Interviewer: The target is a DUF4145 domain-containing protein from the Parcubacteria group, with this sequence: MKDKNNKNKKEKKILSQIKLKYFTVPKNGQDNFICFQCKKRSTKIGSGNMRVSPPEIRCEDCAIKNYAVEEGLDSLSVAASRRRRIFDISYLFQEMVIDRILKEEDKTYKNLSGEEYERAIEIASEMWNDNRVISKEEKWYIEETPSQKEIEEVFNEILDGIFLHRVEVLK

The starting minibinder is: MKAELILNLETKDITINIIKDDGKRDSIRLEPKKGKLFINSDMSKEEIIDLIRNIILIVPKDLKELRRALYRLIFFVKNWEPQ

Folding the sequences together gives this model.
Amino acid sequence: MKDKNNKNKKEKKILSQIKLKYFTVPKNGQDNFICFQCKKRSTKIGSGNMRVSPPEIRCEDCAIKNYAVEEGLDSLSVAASRRRRIFDISYLFQEMVIDRILKEEDKTYKNLSGEEYERAIEIASEMWNDNRVISKEEKWYIEETPSQKEIEEVFNEILDGIFLHRVEVLK
Amino acid sequence: MKAELILNLETKDITINIIKDDGKRDSIRLEPKKGKLFINSDMSKEEIIDLIRNIILIVPKDLKELRRALYRLIFFVKNWEPQ
Repeated sequence: MKDKNNKNKKEKKILSQIKLKYFTVPKNGQDNFICFQCKKRSTKIGSGNMRVSPPEIRCEDCAIKNYAVEEGLDSLSVAASRRRRIFDISYLFQEMVIDRILKEEDKTYKNLSGEEYERAIEIASEMWNDNRVISKEEKWYIEETPSQKEIEEVFNEILDGIFLHRVEVLK
Repeated sequence: MKAELILNLETKDITINIIKDDGKRDSIRLEPKKGKLFINSDMSKEEIIDLIRNIILIVPKDLKELRRALYRLIFFVKNWEPQ
């Protein structure tokens, strides 16, 4: 009875947008916040949870410690390096997939429709989860993180194989 | 500084409204289906990208549409040619 009314209110609110009301976002090196985990003042965000009010924001040091525990790493410097590189690596991979799609479709970012771009992002997300990509990511946790050029060479080889078997990319 | 995020789920338009500590307001808006990027800010391109990366770090992973919009915004900002 009351649950039906609450369900109807939820359905009415889930119409056309996601809005996150003003929240604090520290600017690196300038703004301060109190880390939810260590309670120390920090200028670098490591992770957060915006589902609570106020948002639970952890500093980079705590995010690195948590990552080291989760991944079973003995060294915080190794954990810091791998964590930072994985974030950058996934972003680089997405750019490389989009660049290939644009080249194959003879397009630039200026003449790509929003719908085509969304599909390209979804394709990049699917390819990030490909076993060939996951395999390389796992090895980089254990070994020294390669240079950006070396990462690009590995991803280009993987993407050559993936794109060879696709007939239409944006359709 | 403080930020507000607005994502339109039909158009995929995303707006970041920023209130700086001195009370000045910046805004960054992408209308991806129209290919239009609007930046009203005195921040550099790199500062804007850093801000968006900080936002991505705190947005929950299961808000996939919002995270996609933020990554898309970084892509457009990186390729933006300011005056």

Designer: Every structure and every effect on binding here comes from computation, not experiment.

Interviewer: Would the binder with p.Ile58Leu bind more weakly than the starting design, or more strongly?

Designer: More strongly, the prediction says, so it becomes the current lead. In the binder's first helix, Ile58 rests against target Phe23, Ile45, Gly48, Met50 and Ile57. Leucine trades Met50 for target Val25 and keeps the rest. Branching farther from the backbone may fit this hydrophobic pocket better.

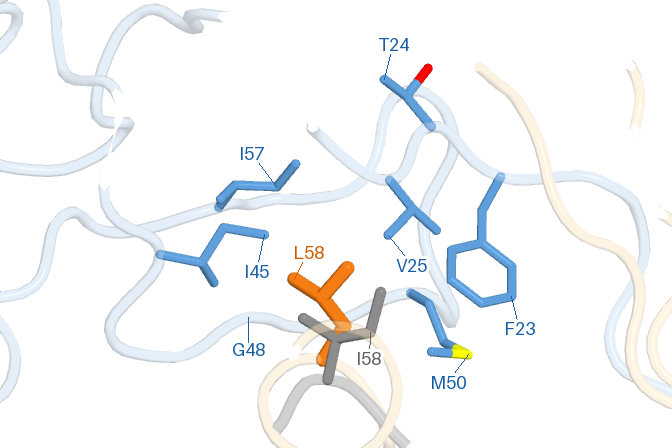
Binder p.Ile58Leu among target Phe23, Val25, Ile45, Met50 and Ile57, with the old side chain gray, the new one orange and the target's residues blue. Dashes in these pictures mark polar contacts in a single prediction; the description keeps to bonds found in a majority of the models.

Interviewer: Should p.Pro32Leu bind worse than the current lead?

Designer: Yes, it is predicted to bind worse, so proline stays. This binder loop residue only grazes target Gly114 and Glu118, while leucine reaches target Tyr117. Elsewhere, binder Glu4 loses its salt bridge to target Lys19. Proline's rigidity may be worth more than the added contact.

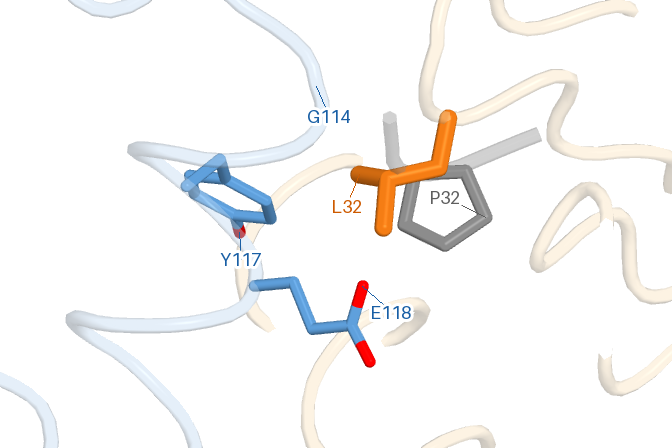
Binder p.Pro32Leu beside target Gly114, Tyr117 and Glu118.

Interviewer: Does p.Arg68Gln make the binder stick better?

Designer: No, predicted binding stays roughly where it was, and the substitution is dropped. In the binder's second helix, arginine merely brushes target Ser125, and glutamine target Ile121. Neither seems to contribute much.

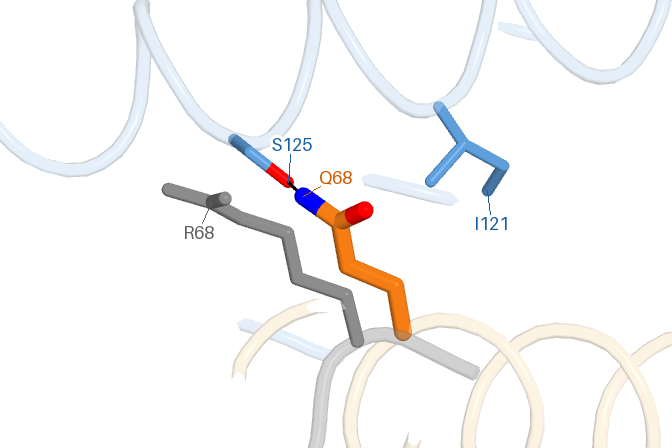
Binder p.Arg68Gln near target Ile121 and Ser125.

Interviewer: Is p.Lys33Thr expected to increase affinity?

Designer: No change is expected, and lysine stays. In its binder loop, Lys33 makes backbone hydrogen bonds with target Gly114 and Glu115 and leans on Glu118. Threonine only skims those residues, so these interactions appear dispensable.

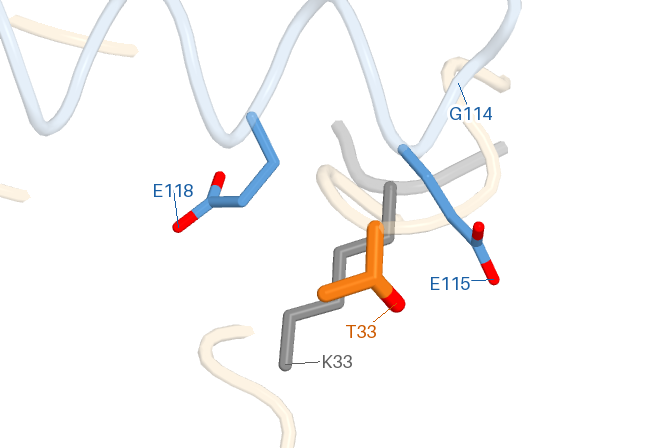
Binder p.Lys33Thr with target Gly114, Glu115 and Glu118.

Interviewer: Does p.Lys34Tyr/p.Asp50Ala/p.Phe76Met outperform the current lead?

Designer: No, they perform alike in the model, so the lead stands. Binder positions 34 and 50 have little contact before or after. In the second helix, methionine at 76 meets target Tyr109 where phenylalanine meets target Tyr117, plausibly an even exchange.

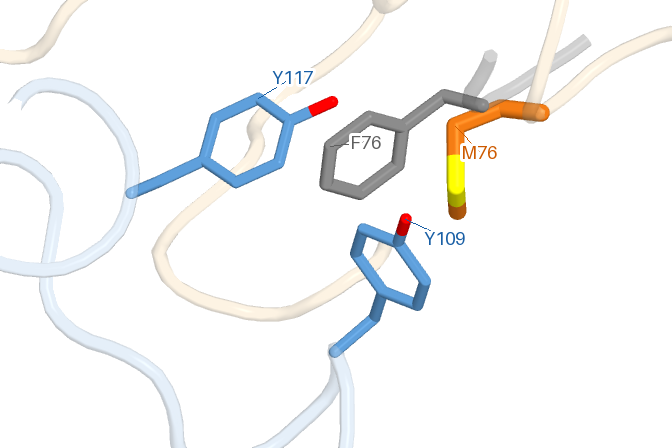
Binder p.Phe76Met with target Tyr109 and Tyr117.

Interviewer: True or false: p.Ile6Gln/p.Leu7Thr/p.Arg25Met and the current lead bind about equally?

Designer: False; it is predicted to bind worse and is discarded. In the lead's first strand, Ile6 lies against target Gln17 and Lys19, and Leu7 pairs with target Ile18. Binder Arg25 hydrogen-bonds to target Tyr22. The variant cannot be placed reliably, so blaming the more polar strand is only a guess.

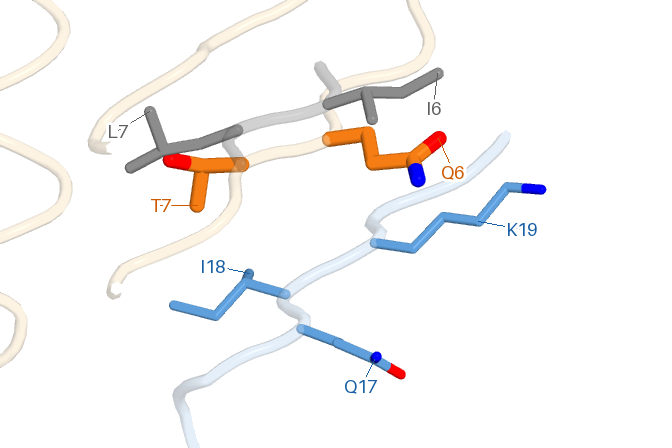
Binder p.Ile6Gln/p.Leu7Thr with target Gln17, Ile18 and Lys19.

Interviewer: Would p.Leu58Lys bind more weakly or more strongly?

Designer: Far more weakly, by prediction, so leucine stays. No trustworthy bound arrangement emerges. Binder Leu58 sits among target Phe23, Val25, Ile45 and Ile57, where burying a charge without a partner would probably be costly.

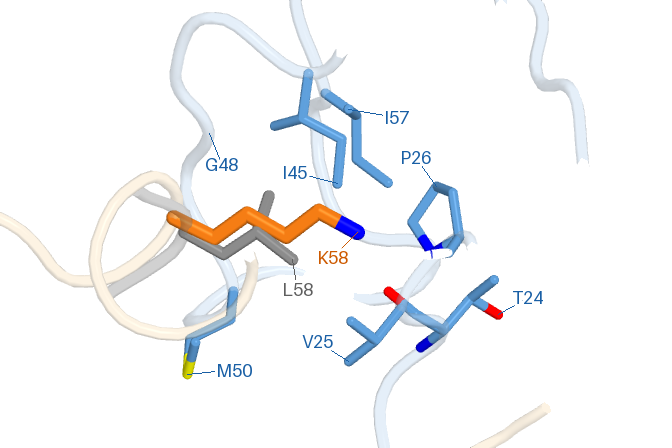
Binder p.Leu58Lys, laid onto the earlier design's pose, near target Val25, Ile45, Met50 and Ile57.

Interviewer: Should p.Ala3Ile/p.Glu10Gln/p.Val59Tyr bind worse than the current lead?

Designer: Yes, computed binding is worse, and the lead holds. Binder Ile3 adds side-chain contact with target Phe23 and Val25, while binder Gln10 eases away from target Ser16. Tyrosine at binder 59 keeps valine's contact with target Met50 and adds Leu20 and Phe23. However, binder Lys2 and Glu4 lose contacts, so the added bulk may unsettle the first strand.

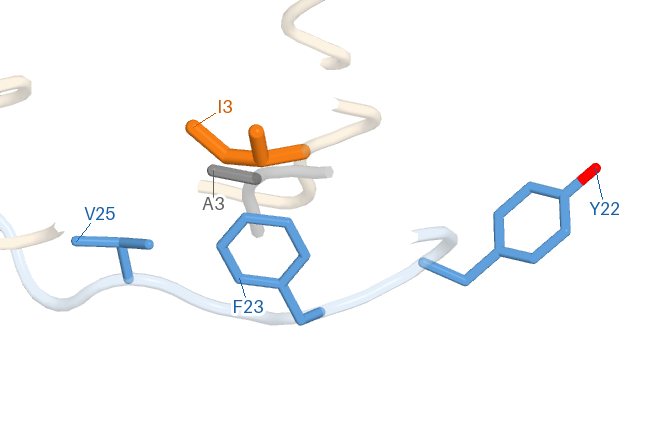
Binder p.Ala3Ile beside target Tyr22, Phe23 and Val25.

Interviewer: Does p.Glu10Gln/p.Gly35Lys/p.Ile56Trp make the binder stick better?

Designer: Yes, predicted binding improves, making this the current lead. In the binder's fourth strand, Gly35 hardly reaches the target. Lysine hydrogen-bonds to the backbone of target Tyr109 and Leu112 and lies along Ser113 and Gly114, a good use of a long chain ending in a donor. Binder 56 touches target Phe87 either way, and binder Gln10 loosens from target Ser16. Lysine is the likeliest contributor, though it is not isolated.

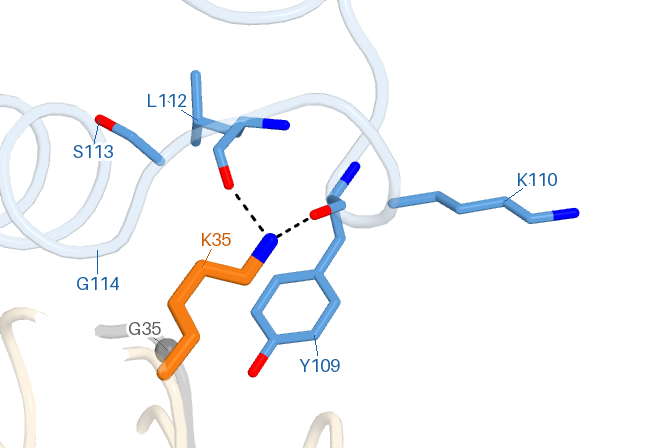
Binder p.Gly35Lys with target Tyr109, Leu112, Ser113 and Gly114.

Interviewer: Is p.Leu7Tyr/p.Ile19Tyr/p.Arg53Ile expected to increase affinity?

Designer: No, a large decrease is expected, so none is kept. The binder's strand positions 7 and 19 retain their partners, target Ile18 and Tyr22. Isoleucine at binder 53 still touches target Phe87 but cannot form arginine's salt bridge to Asp88. The bridge from binder Glu4 to target Lys19 also goes. Those losses may matter, as may the tyrosines' bulk.

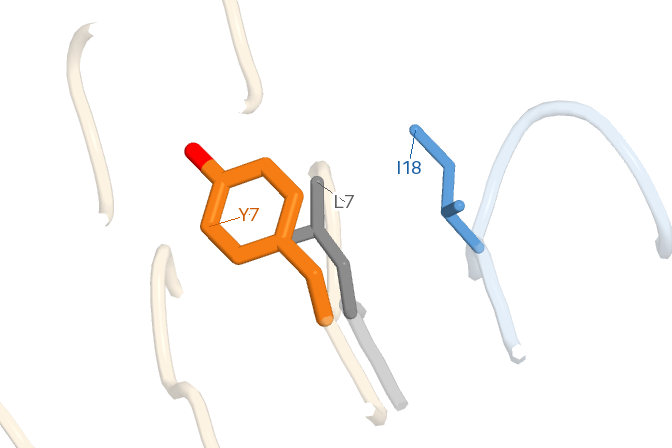
Binder p.Leu7Tyr beside target Ile18.

Interviewer: Does p.Pro60Gln outperform the current lead?

Designer: No, they are predicted to perform alike, and proline remains. This binder loop position exchanges contact with target Met50 and Arg51 for a hydrogen bond to Asn49, while binder Leu58 loses a backbone bond to target Met50. Gains and losses may cancel.

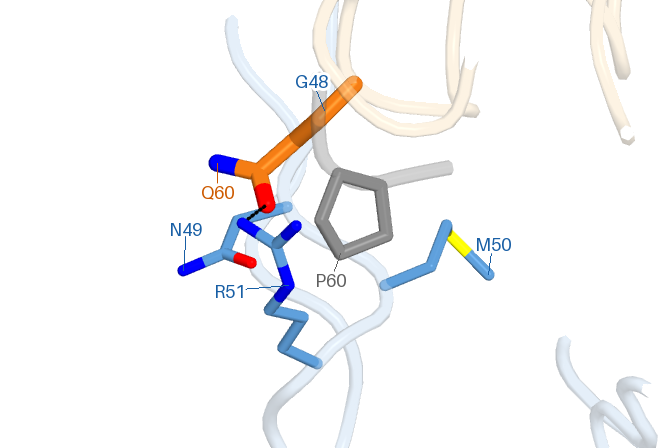
Binder p.Pro60Gln near target Asn49, Met50 and Arg51.

Interviewer: True or false: p.Asn54Asp and the current lead bind about equally?

Designer: False; it binds better in the model and becomes the current lead. In the binder's first helix, Asn54 hydrogen-bonds to target Asn28 and the backbone of Pro26, and touches Ile45. Aspartate keeps only the Asn28 bond and settles against that residue. Its charge might strengthen the bond, but the contacts do not clearly explain the gain.

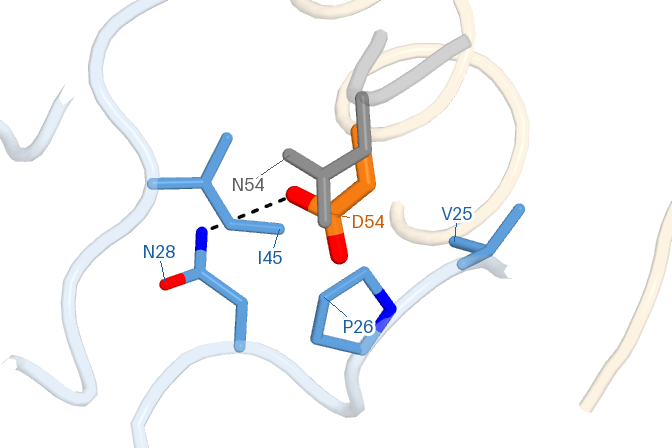
Binder p.Asn54Asp with target Pro26, Asn28 and Ile45.

Interviewer: Would p.Ala3Gly/p.Glu4Met/p.Leu51Ala bind more weakly or more strongly?

Designer: Much more weakly, the prediction says, so it is set aside. Methionine at binder 4 keeps target Lys21 but loses Tyr22 and the salt bridge to Lys19. Binder Ala51 gives up a faint contact with target Val25. Binder Gly3 still pairs through its backbone, although glycine's flexibility may destabilize the strand.

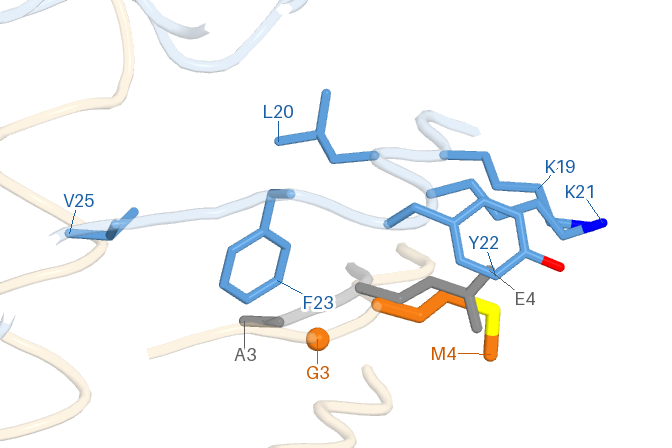
Binder p.Ala3Gly/p.Glu4Met along target Lys19, Lys21, Tyr22 and Phe23.

Interviewer: Should p.Ala3Val/p.Arg72Lys/p.Asn79Lys bind worse than the current lead?

Designer: No, it is predicted to bind better and takes over as the current lead. Binder Val3 keeps the backbone bond to target Phe23 and adds side-chain contact with Phe23 and Val25. In the second helix, binder Lys72 preserves the salt bridge to target Glu118, while binder Lys79 stays against target Tyr109 but loses a hydrogen bond to Tyr117. Valine suits strands and is smaller than the earlier isoleucine, which may help, but neither appears alone.

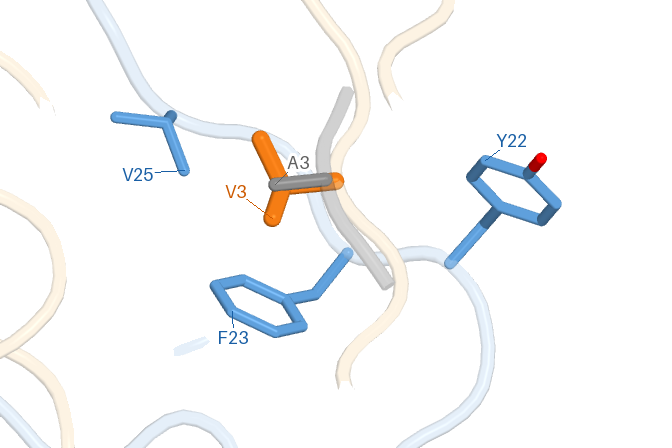
Binder p.Ala3Val beside target Tyr22, Phe23 and Val25.

Interviewer: Does p.Gln10Glu/p.Lys33Arg/p.Trp56Ile make the binder stick better?

Designer: No, modelled binding is far worse, and the lead is unchanged. Binder Arg33 loses lysine's contact with target Glu115, and binder Lys35 no longer rests against target Tyr109. Yet binder Ile56 reaches target Phe87, which tryptophan no longer holds, and binder 10 stays marginal. The contacts do not explain so large a drop.

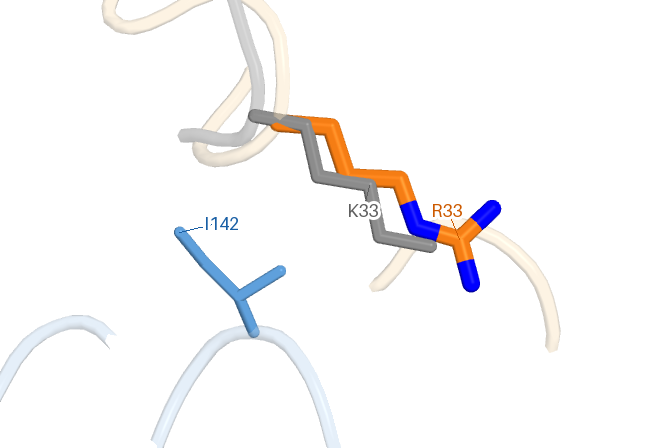
Binder p.Lys33Arg, with the old binder laid onto the new pose, near target Ile142.

Interviewer: Is p.Asn8Tyr/p.Lys35Arg/p.Phe75Leu expected to increase affinity?

Designer: No, a decrease is expected, so the lead stays. Binder Phe75 nestles among target Tyr91, Gln94, Glu95, Ile98, Tyr117 and Ile121, whereas leucine meets only target Ile89, suggesting a shifted pose. Binder Arg35 loses lysine's hydrogen bonds to the target backbone. Binder Tyr8 gains firmer contact with target Gln17, apparently too little to compensate.

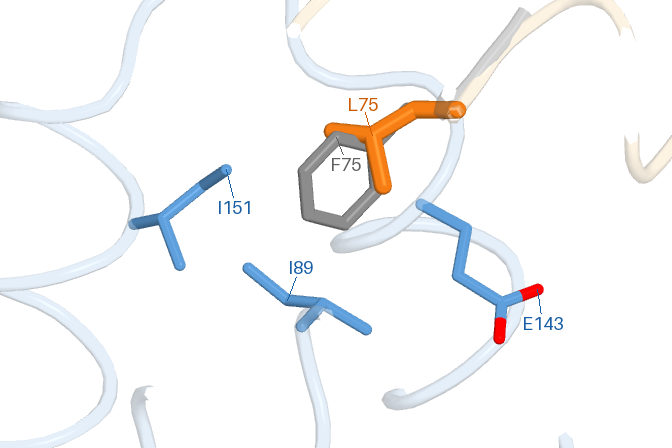
Binder p.Phe75Leu, with the old binder laid onto the new pose, near target Ile89, Glu143 and Ile151.

Interviewer: Does p.Leu9His/p.Asp54Ser/p.Leu58Tyr outperform the current lead?

Designer: No, it is predicted to underperform by a wide margin and is dropped. Binder His9 keeps leucine's contacts with target Ser16, Gln17 and Ile18, but binder Ser54 lets go of target Asn28 and Ile45. Binder Tyr58 gains target Phe23 and Pro26 while losing Ile57 and the backbone bond to Met50. Serine may be too short, and tyrosine too large for the pocket.

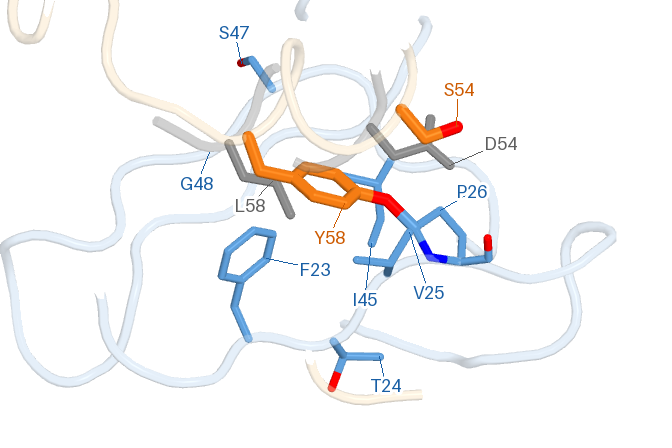
Binder p.Asp54Ser/p.Leu58Tyr with target Phe23, Val25, Pro26 and Ile45.

Interviewer: Which design is best overall?

Designer: The one carrying p.Ala3Val/p.Glu10Gln/p.Gly35Lys/p.Asn54Asp/p.Ile56Trp/p.Ile58Leu/p.Arg72Lys/p.Asn79Lys. It is predicted to bind far better than the start, with a confidently modelled interface. Its sequence is: MKVELILNLQTKDITINIIKDDGKRDSIRLEPKKKKLFINSDMSKEEIIDLIRDIWLLVPKDLKELRRALYKLIFFVKKWEPQ

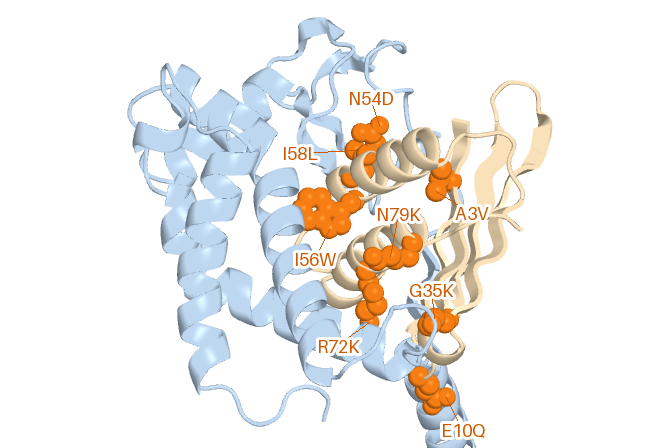
The whole final complex, with the target pale blue, the binder pale orange and side chains that differ from the start as orange spheres.

Interviewer: What does this target want from a binder?

Designer: The predictions favor a first strand that pairs, backbone to backbone, along target Ser16 to Val25. On the binder, that goes with a compact hydrophobic residue at 3, leucines at 5 and 7, and glutamate at 4 facing target Lys19. The clearest preferences, from single substitutions, are leucine at binder 58 for the pocket around target Val25, Ile45 and Ile57, aspartate at binder 54 beside target Asn28, and proline at binder 32.

Combined substitutions suggest, less firmly, keeping binder Lys35 for the target backbone at Tyr109 and Leu112, binder Arg53 for target Asp88, and binder Phe75 for the patch around target Tyr91 and Tyr117. The predictions argue against lysine in the hydrophobic pocket and, more tentatively, against tyrosine there or glycine and polar replacements at the first strand's hydrophobic positions. Extra contacts alone do not guarantee better predicted binding, particularly when that strand loses its own.